# Changing a nanobody against a bacterial dTTP/UTP pyrophosphatase

The target, a bacterial dTTP/UTP pyrophosphatase: MSKANLENHHPGEDRDLDTSQTKDTRFREEGSRKKPLILASASPRRIELLKQIGIVPDDVIPADIDETPLKGELPRDLALRLSREKALAVSKENSESFILAADTVVETGRSVLDKTVNEGQARAALAKLSGKRHRVYGGITLVKPDGRTISRLCTTHVQFKRLSAADTEAYIASKEWDGKAGGYAIQGLAAGYIKFIRGSYSNVVGLSLYDTMKILDGAGYKPG

The starting nanobody, numbered sequentially along its chain: QVQLVESGGGLVQAGGSLRLSCAASGYTDSISWMGWFRQAPGKEREGVAAMYVSVGTALYADSVKGRFTISRDKGKNTVYLQMDSLKPEDTATYYCAARPGVPYRDRKFQWGQGTQVTVSS

Predicted complex (target, then binder):
């Protein structure tokens, strides 16, 4: 007897379960009817962080939005707003999907320490952080397949030791500051300059994994 | 529709290197994910390495991390798998795979025909 059309699912002979030829969840295969998860961020650190908790986005689609702060906007409100705007921007062309976005804002005193893209900016950021405590705000927003959103803010306090001139030159030479909010990456040399963290380490890296798991669980996202 | 053509397989001694290529053609604008799977005789197909096309970030199976490197030629929709420090257990048929992005309704993997890699002791 010739085999029936592949569109025919015959539970008795062909398991009707979504049995993929790949068992590793890091490489999801076709046949899943689960709503996809899109990460609306280009950050390699956020991709790696999600991997730590067994989440591999179906797509990564960086949002392209105006990140200029509003007049009088508090740094914590900026982080939340940008995370929301990034998720909504990506959701416009990706209906019926979970869209996860995040934004990291570093605040010292009353000023925001933007991403640093040259040595002068990095030196200025380190000078402001040296011997002081600062805050890292992580805004996280999920757009659900039905279009509703869930947002959370993670606040983490970080204290740098006073940096010597040698410390500063070593850090500048490392280039780890390039493209980082606050001018540093905790997953490298700067870890040796940090005396104290109160809050979420993963938030300082780029995405609070605790808050992310809570949001995804509460929204009914099932990994794998 | 996307067509995937693998090349670069062959026989190599343990400890050696090979570089696989996968060229995508056809309606390639839809591709958001490209990667490599392998299947040894009598075993299930397993993921080896993959890349998110939009950002170039790579993922690796634990068994190949540090030995294999996936890379991409942006202009040609070609991904490569550099395989170093090859072991007999890497012997398998290697398949290139690509997946359309979320906006497309049919997100099934598109598969190449496979290329044989044999690592002799």
């Amino acid at each position: 007897m010739s085999k029936a059309n592949l569109e025919n699912h015959h539970p008795g002979e062909d398991r009707d379960l979504d049995t993929s030829q790949t068992k590793d969840t890091r490489f999801r295969e076709e046949g899943s009817r689960k709503k996809p998860l899109i990460l609306a961020s280009a950050s390699p650190r956020r991709i790696e962080l999600l991997k730590q908790i067994g989440i591999v986005p179906d797509d990564v689609i960086p949002a392209d939005i105006d990140e200029t702060p509003l007049k009088g906007e508090l740094p914590r409100d900026l982080a939340l707003r940008l995370s929301r705007e990034k998720a909504l921007a990506v959701s416009k062309e990706n209906s019926e999907s979970f869209i996860l976005a995040a934004d990291t804002v570093v605040e010292t005193g009353r000023s925001v320490l933007d991403k640093t893209v040259n040595e002068g900016q990095a030196r200025a950021a380190l000078a402001k952080l040296s011997g002081k405590r600062h805050r890292v705000y992580g805004g996280i927003t999920l757009v659900k397949p039905d279009g509703r959103t869930i947002s959370r803010l993670c606040t983490t306090h970080v204290q740098f030791k006073r940096l010597s001139a040698a410390d500063t030159e070593a850090y500048i030479a490392s280039k780890e500051w390039d493209g980082k909010a606050g001018g540093y990456a905790i997953q490298g040399l700067a870890a040796g300059y940090i005396k104290f963290i109160r809050g979420s380490y993963s938030n300082v890296v780029g995405l609070s994994l605790y808050d992310t798991m809570k949001i995804l669980d509460g929204a009914g996202y099932k990994p794998g | 529709q996307v067509q995937l053509v693998e090349s670069g397989g062959g026989l190599v001694q343990a400890g050696g290197s090979l570089r696989l290529s996968c060229a995508a053609s056809g309606y390639t604008d839809s591709i958001s994910w490209m990667g490599w799977f392998r299947q040894a005789p009598g075993k299930e197909r397993e993921g080896v390495a993959a890349m998110y096309v939009s950002v170039g970030t790579a993922l690796y199976a634990d068994s190949v991390k540090g030995r294999f490197t996936i890379s991409r030629d942006k202009g040609k929709n070609t991904v490569y798998l550099q395989m170093d420090s090859l072991k007999p257990e890497d012997t398998a048929t290697y398949y290139c795979a690509a997946r359309p992005g979320v906006p497309y309704r049919d997100r099934k993997f598109q598969w190449g025909q496979g290329t044989q890699v044999t690592v002799s002791s």

Every structure and effect described here is computed, not measured.

## CDR2 and CDR3

Q: Binder Tyr52 lies against target Ile47, Pro57, Asp59 and Val60 and hydrogen-bonds to the Pro57 backbone, while binder Arg107 touches target Pro36. What do Tyr52His and Arg107Phe do together?

A: Predicted binding is greatly reduced, so the starting design remains the parent, the design that later steps build on. No reliable complex emerges, and contacts cannot show which change is responsible.

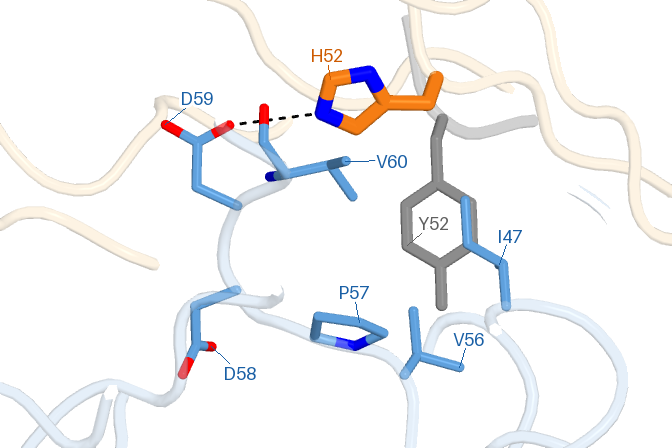
Tyr52His near target Ile47, Pro57, Asp59 and Val60, with the old side chain gray, the new one orange and the target's residues blue. Dashes in these pictures mark polar contacts in a single prediction; the text follows the consensus of the predictions, so the two can differ.

Q: Binder Pro103 only grazes target Glu93 and Asn94. How does Pro103Lys fare?

A: It outperforms the parent in silico and is carried forward. Lys103 forms a salt bridge with target Glu93. As the nanobody shifts, its Arg107 and Val102 reach target Asp58, while its Arg99 and Val102 lose hydrogen bonds. Better charge pairing probably outweighs those losses.

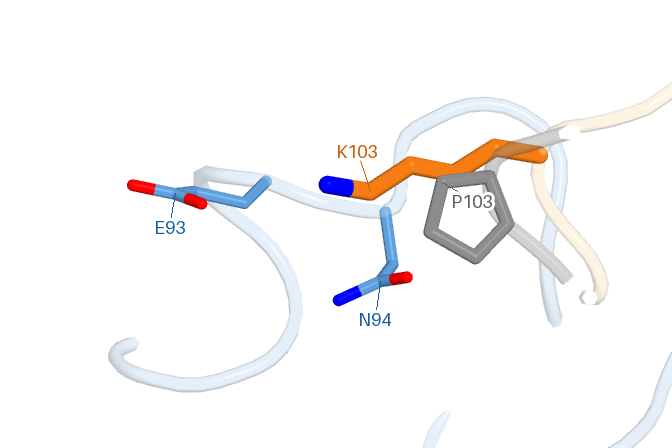
Pro103Lys beside target Glu93 and Asn94.

Q: Binder Asp29 has no lasting target contact, and binder Val102 rests on target Pro36, Ile38 and Asp58. What follows from Asp29Ser with Val102Ala?

A: Predicted binding is essentially unchanged, and neither change is kept. Ala102 still touches target Pro36 and Ile38, and a backbone hydrogen bond to target Asp59 may offset its lost Asp58 contact.

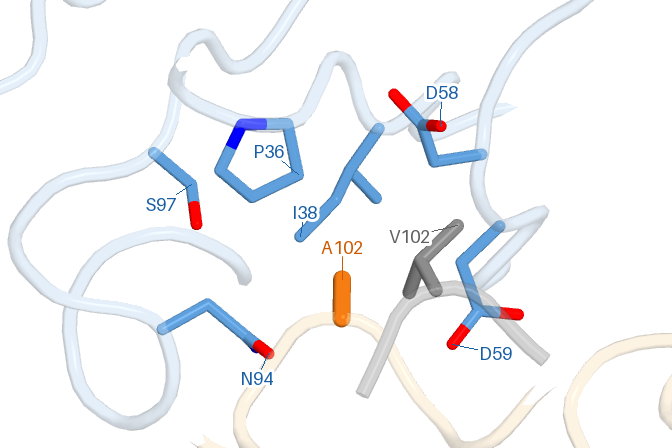
Val102Ala near target Pro36, Ile38, Asp58 and Asp59.

Q: What if Val102Ala, beside target Pro36, Ile38 and Asp58, comes instead with Tyr52Lys, replacing the ring bonded to target Pro57?

A: The pair heavily underperforms in silico and yields no dependable binding geometry. Since Val102Ala is tolerated in the previous step, suspicion falls on the charged lysine at a largely nonpolar patch.

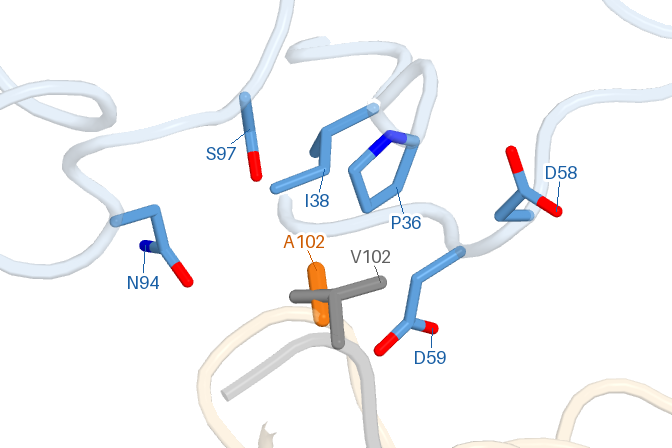
Val102Ala, overlaid on the parent's pose, near target Pro36, Ile38 and Asp59.

Q: Binder Tyr52 covers target Ile47, Pro57, Asp59 and Val60. What does Tyr52Leu do alone?

A: Predicted binding is sharply reduced. Leucine keeps the other contacts but loses both packing and hydrogen bonding with target Pro57, although binder Trp33 now bonds to that backbone. Hydrophobicity alone seems insufficient at position 52.

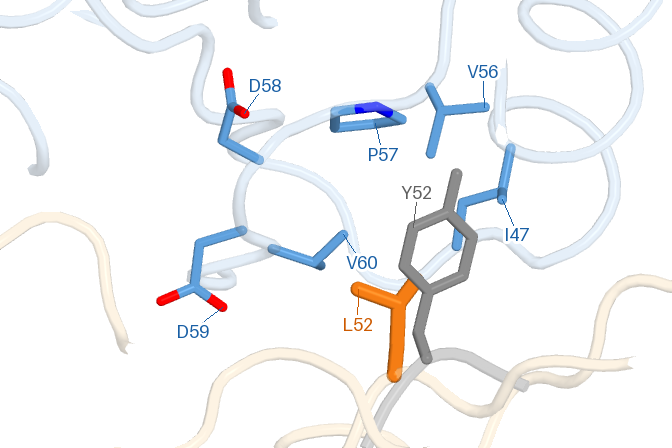
Tyr52Leu near target Ile47, Pro57, Asp59 and Val60.

Q: Binder Ala58 just brushes target Glu48. What is the effect of Ala58Pro?

A: It roughly matches the parent in silico and is not kept. Proline makes the same faint contact. Binder Ala50 and Phe109 leave target Phe27 and Glu29, respectively, suggesting that those contacts contribute little.

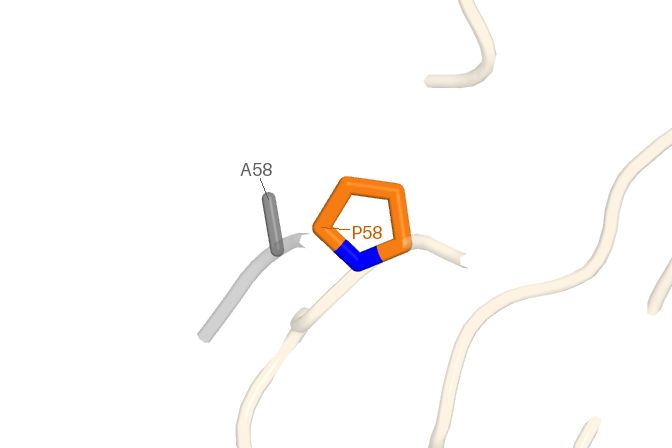
Ala58Pro, with no target residue near enough to draw.

## Around target Asp58 and Asp59

Q: Binder Arg99 forms a salt bridge with target Asp58, while binder Asp106 has no regular partner. How do Arg99His and Asp106Gln fare?

A: Together they greatly reduce predicted binding. His99 makes no stable contact, and Gln106 touches target Ser32. Histidine is shorter than arginine and mostly neutral, so the lost salt bridge is a plausible cause, though this step does not isolate it.

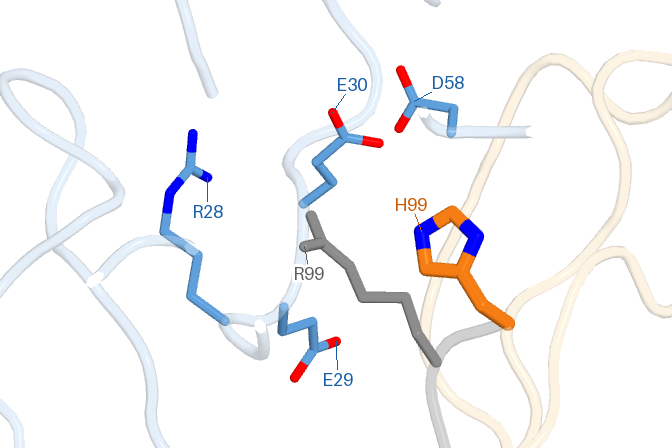
Arg99His near target Arg28, Glu29, Glu30 and Asp58.

Q: Binder Ser32, in CDR1, sits against target Asp59. What happens with Ser32Leu?

A: This design falls far behind the parent in silico. Leu32 touches target Asp58 and Asp59, but binder Tyr52 loses its Asp59 contact and binder Lys65 approaches the similarly charged target Arg26. A bulky, oily side chain probably fits poorly beside these acids.

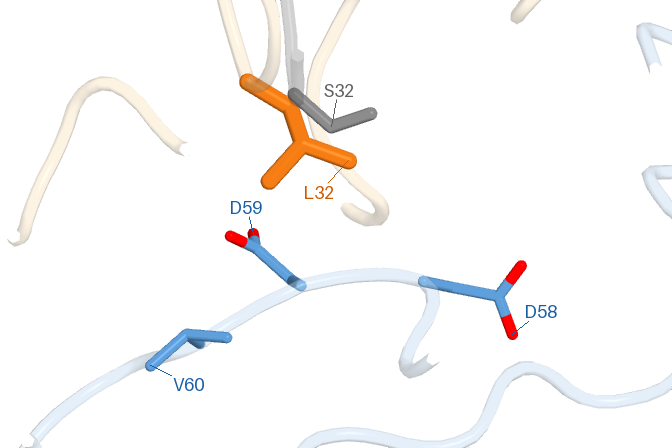
Ser32Leu beside target Asp58, Asp59 and Val60.

Q: Binder Ser32 meets target Asp59, and binder Arg99 pairs with target Asp58. What about Ser32His with Arg99His?

A: Predicted binding is reduced. His32 hydrogen-bonds to target Asp59 and binder Arg105 reaches target Pro36, but binder positions 99 and 107 both lose their salt bridges to Asp58. The gains apparently cannot replace that charge pairing.

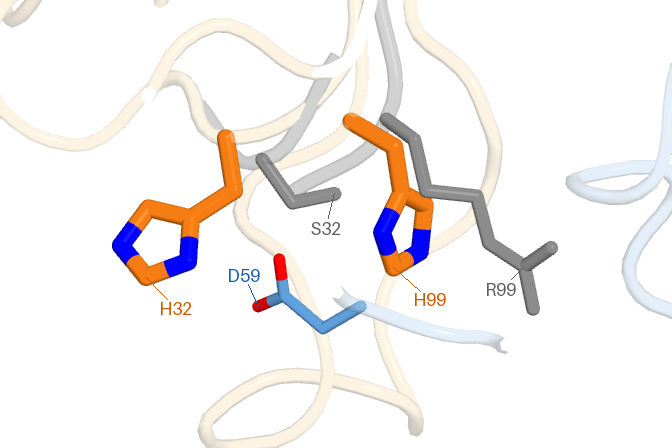
Arg99His and Ser32His with target Asp59, the parent overlaid on the new pose.

Q: In the parent, Trp33 only skims target Asp58, while Val102 contacts target Pro36, Ile38 and Asp58. What comes of Trp33Ile with Val102Ala?

A: Predicted binding is greatly improved, and this design becomes the parent. Ile33 lightly touches target Pro57 and Asp58, the Ala102 backbone bonds to target Asp59, and binder Phe37 leaves target Phe27. Less bulk may let the loops settle better. Val102Ala brings no gain alongside Asp29Ser, which points to Trp33Ile or the combination, but the contacts do not explain so large an effect.

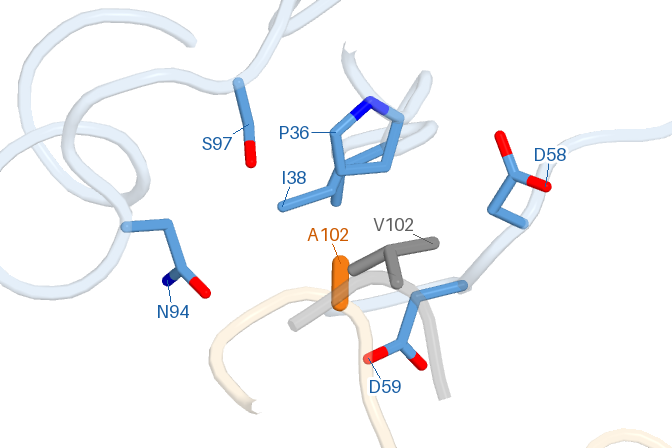
Val102Ala among target Pro36, Ile38, Asp58 and Asp59.

Q: Binder Ile33 grazes target Pro57 and Asp58, while binder Arg107 touches target Pro36 and pairs with Asp58. How does Ile33Asn with Arg107Tyr compare?

A: It underperforms the new parent in silico. Asn33 hydrogen-bonds to the target Asp58 backbone, while Tyr107 keeps the Pro36 contact without the salt bridge. The missing charge may be responsible, although either change could contribute.

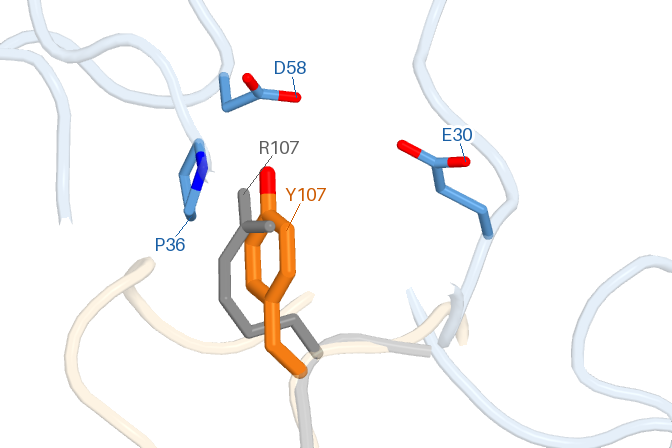
Arg107Tyr near target Glu30, Pro36 and Asp58, the parent overlaid on the new pose.

## The flanks of binder Tyr52

Q: Binder Thr57 leans on Pro44 and Ile47 in a target helix. What does Thr57Leu do?

A: It reduces predicted binding. Leucine keeps both contacts and adds target Ala42, but the nanobody shifts. The larger side chain may push CDR2 out of a better fit.

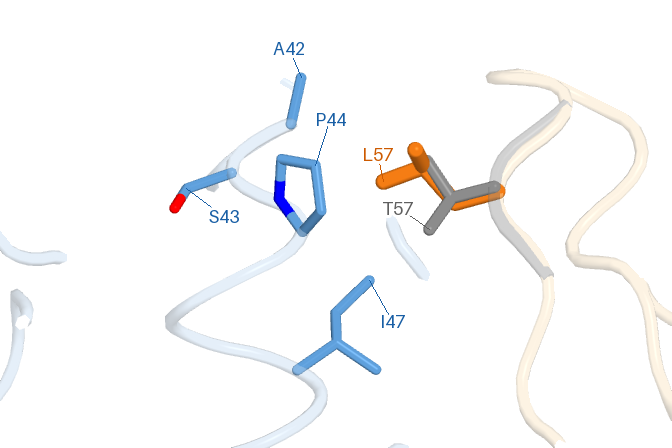
Thr57Leu near target Ala42, Ser43, Pro44 and Ile47, the parent overlaid on the new pose.

Q: Binder Ala50 has no persistent target contact in this parent. What follows from Ala50Val?

A: Predicted binding stays about level, and the change is not kept. Val50 reaches target Phe27 and binder Trp111 meets target Glu29, again suggesting that this stretch offers little.

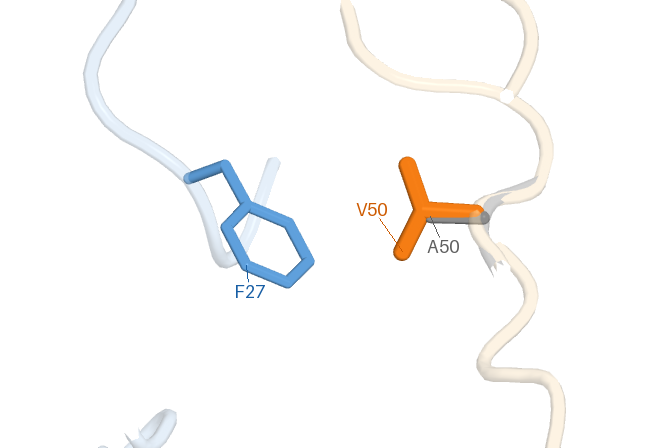
Ala50Val beside target Phe27, the parent overlaid on the new pose.

## Along target Pro57 to Val60

Q: Binder Ser32 now makes only glancing contact with target Asp58 and Asp59. How does Ser32Lys fare?

A: It underperforms by a wide margin in silico. Lys32 lies against target Asp59 without forming a salt bridge, and binder Ala102 loses its backbone bond to that residue. As with leucine, bulk seems to be the problem, even with a complementary charge.

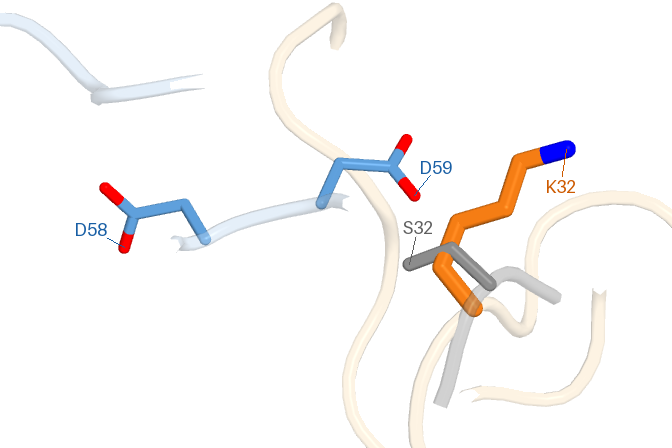
Ser32Lys beside target Asp58 and Asp59.

Q: Binder Tyr52 spans target Ile47, Pro57, Asp59 and Val60, and binder Thr57 touches target Pro44 and Ile47. What do Tyr52Met and Thr57Trp do together?

A: Predicted binding is strongly reduced. Trp57 adds target Ala42, Ser43 and Val60, but Met52 loses target Pro57. Binder Val55 also leaves target Ala42, and binder Ala102 loses its backbone bond. Both changes may hurt, given the results with leucine at each position.

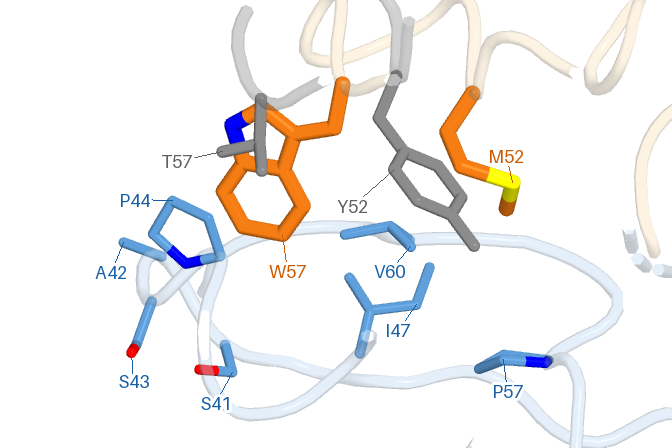
Tyr52Met and Thr57Trp near target Ala42, Pro44, Ile47, Pro57 and Val60.

Q: Binder Ala102 sits on target Pro36 and Ile38 and bonds through its backbone to target Asp59, while binder Phe109 has no steady partner. What about Ala102Tyr with Phe109Leu?

A: The pair does far worse than the parent in silico. Tyr102 extends to target Asn94 and Ser97 but loses the backbone bond, and Leu109 stays unengaged. The large ring is the likelier cause, perhaps by holding CDR3 away.

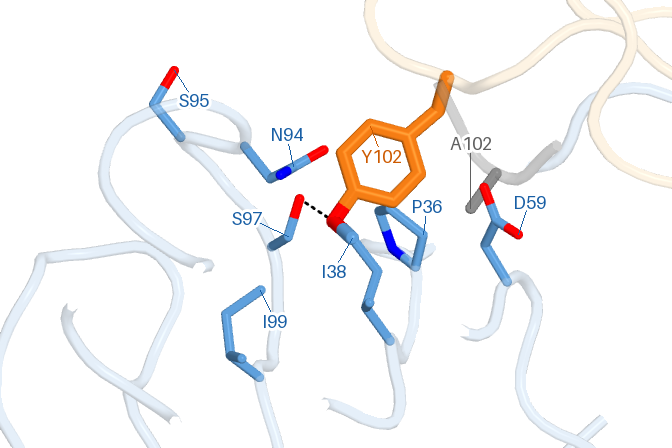
Ala102Tyr near target Pro36, Ile38, Asp59, Asn94 and Ser97.

Q: Binder Tyr52 bonds to target Pro57 and also touches Ile47, Asp59 and Val60. What does Tyr52His do alone?

A: Predicted binding is reduced, and the parent stays. Histidine keeps contact with target Ile47, Pro57 and Val60 but loses the hydrogen bond and the Asp59 contact, probably because it is shorter. Gains elsewhere, including a salt bridge from binder Arg45 to target Glu29, apparently do not compensate.

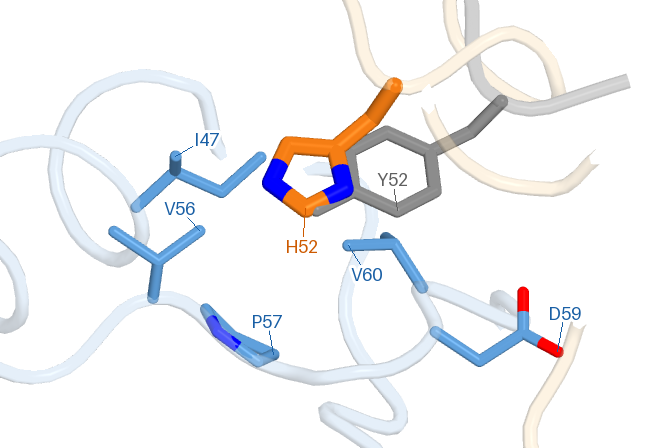
Tyr52His near target Ile47, Pro57, Asp59 and Val60.

## The whole interface

The best design carries Trp33Ile, Val102Ala and Pro103Lys, and it far outperforms the starting nanobody in silico.

Its sequence: QVQLVESGGGLVQAGGSLRLSCAASGYTDSISIMGWFRQAPGKEREGVAAMYVSVGTALYADSVKGRFTISRDKGKNTVYLQMDSLKPEDTATYYCAARPGAKYRDRKFQWGQGTQVTVSS

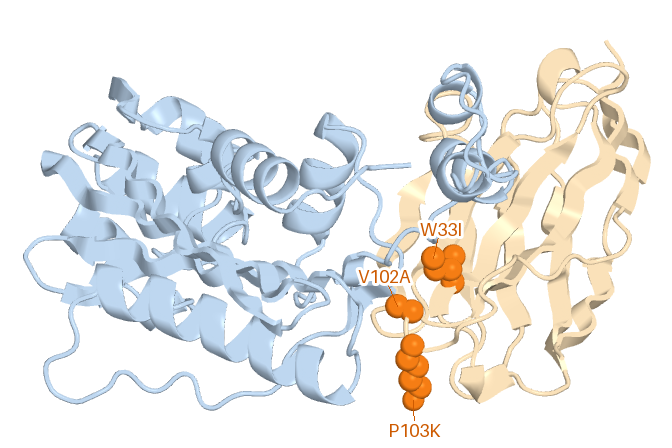
The final complex, with the target pale blue, the binder pale orange and the side chains that differ from the start as orange spheres.

The predictions favor a binder that grips target Pro57 to Val60. In CDR2 they favor tyrosine at 52, which combines ring packing with a hydrogen bond to the target Pro57 backbone. Beside it, binder Ser54 bonds to the target Val60 backbone, while binder Val55, Thr57 and Leu59 cover the nearby nonpolar surface. Framework Tyr60 and Lys65 add polar contacts with target Lys51 and Glu48, respectively.

In CDR3 they favor arginines at 99 and 107 facing target Asp58, and a small residue at 102 that fits against target Pro36 and Ile38 while its backbone reaches Asp59. Lysine at 103 helps when introduced, although its salt bridge is not among the final contacts. In CDR1, the best design keeps a small serine at 32 and has isoleucine at 33.

The predictions disfavor replacing binder Tyr52, removing the positive charges facing target Asp58, and adding bulk at binder positions 32, 57 or 102. Larger side chains at those positions often touch more of the target, yet the designs carrying them underperform in silico.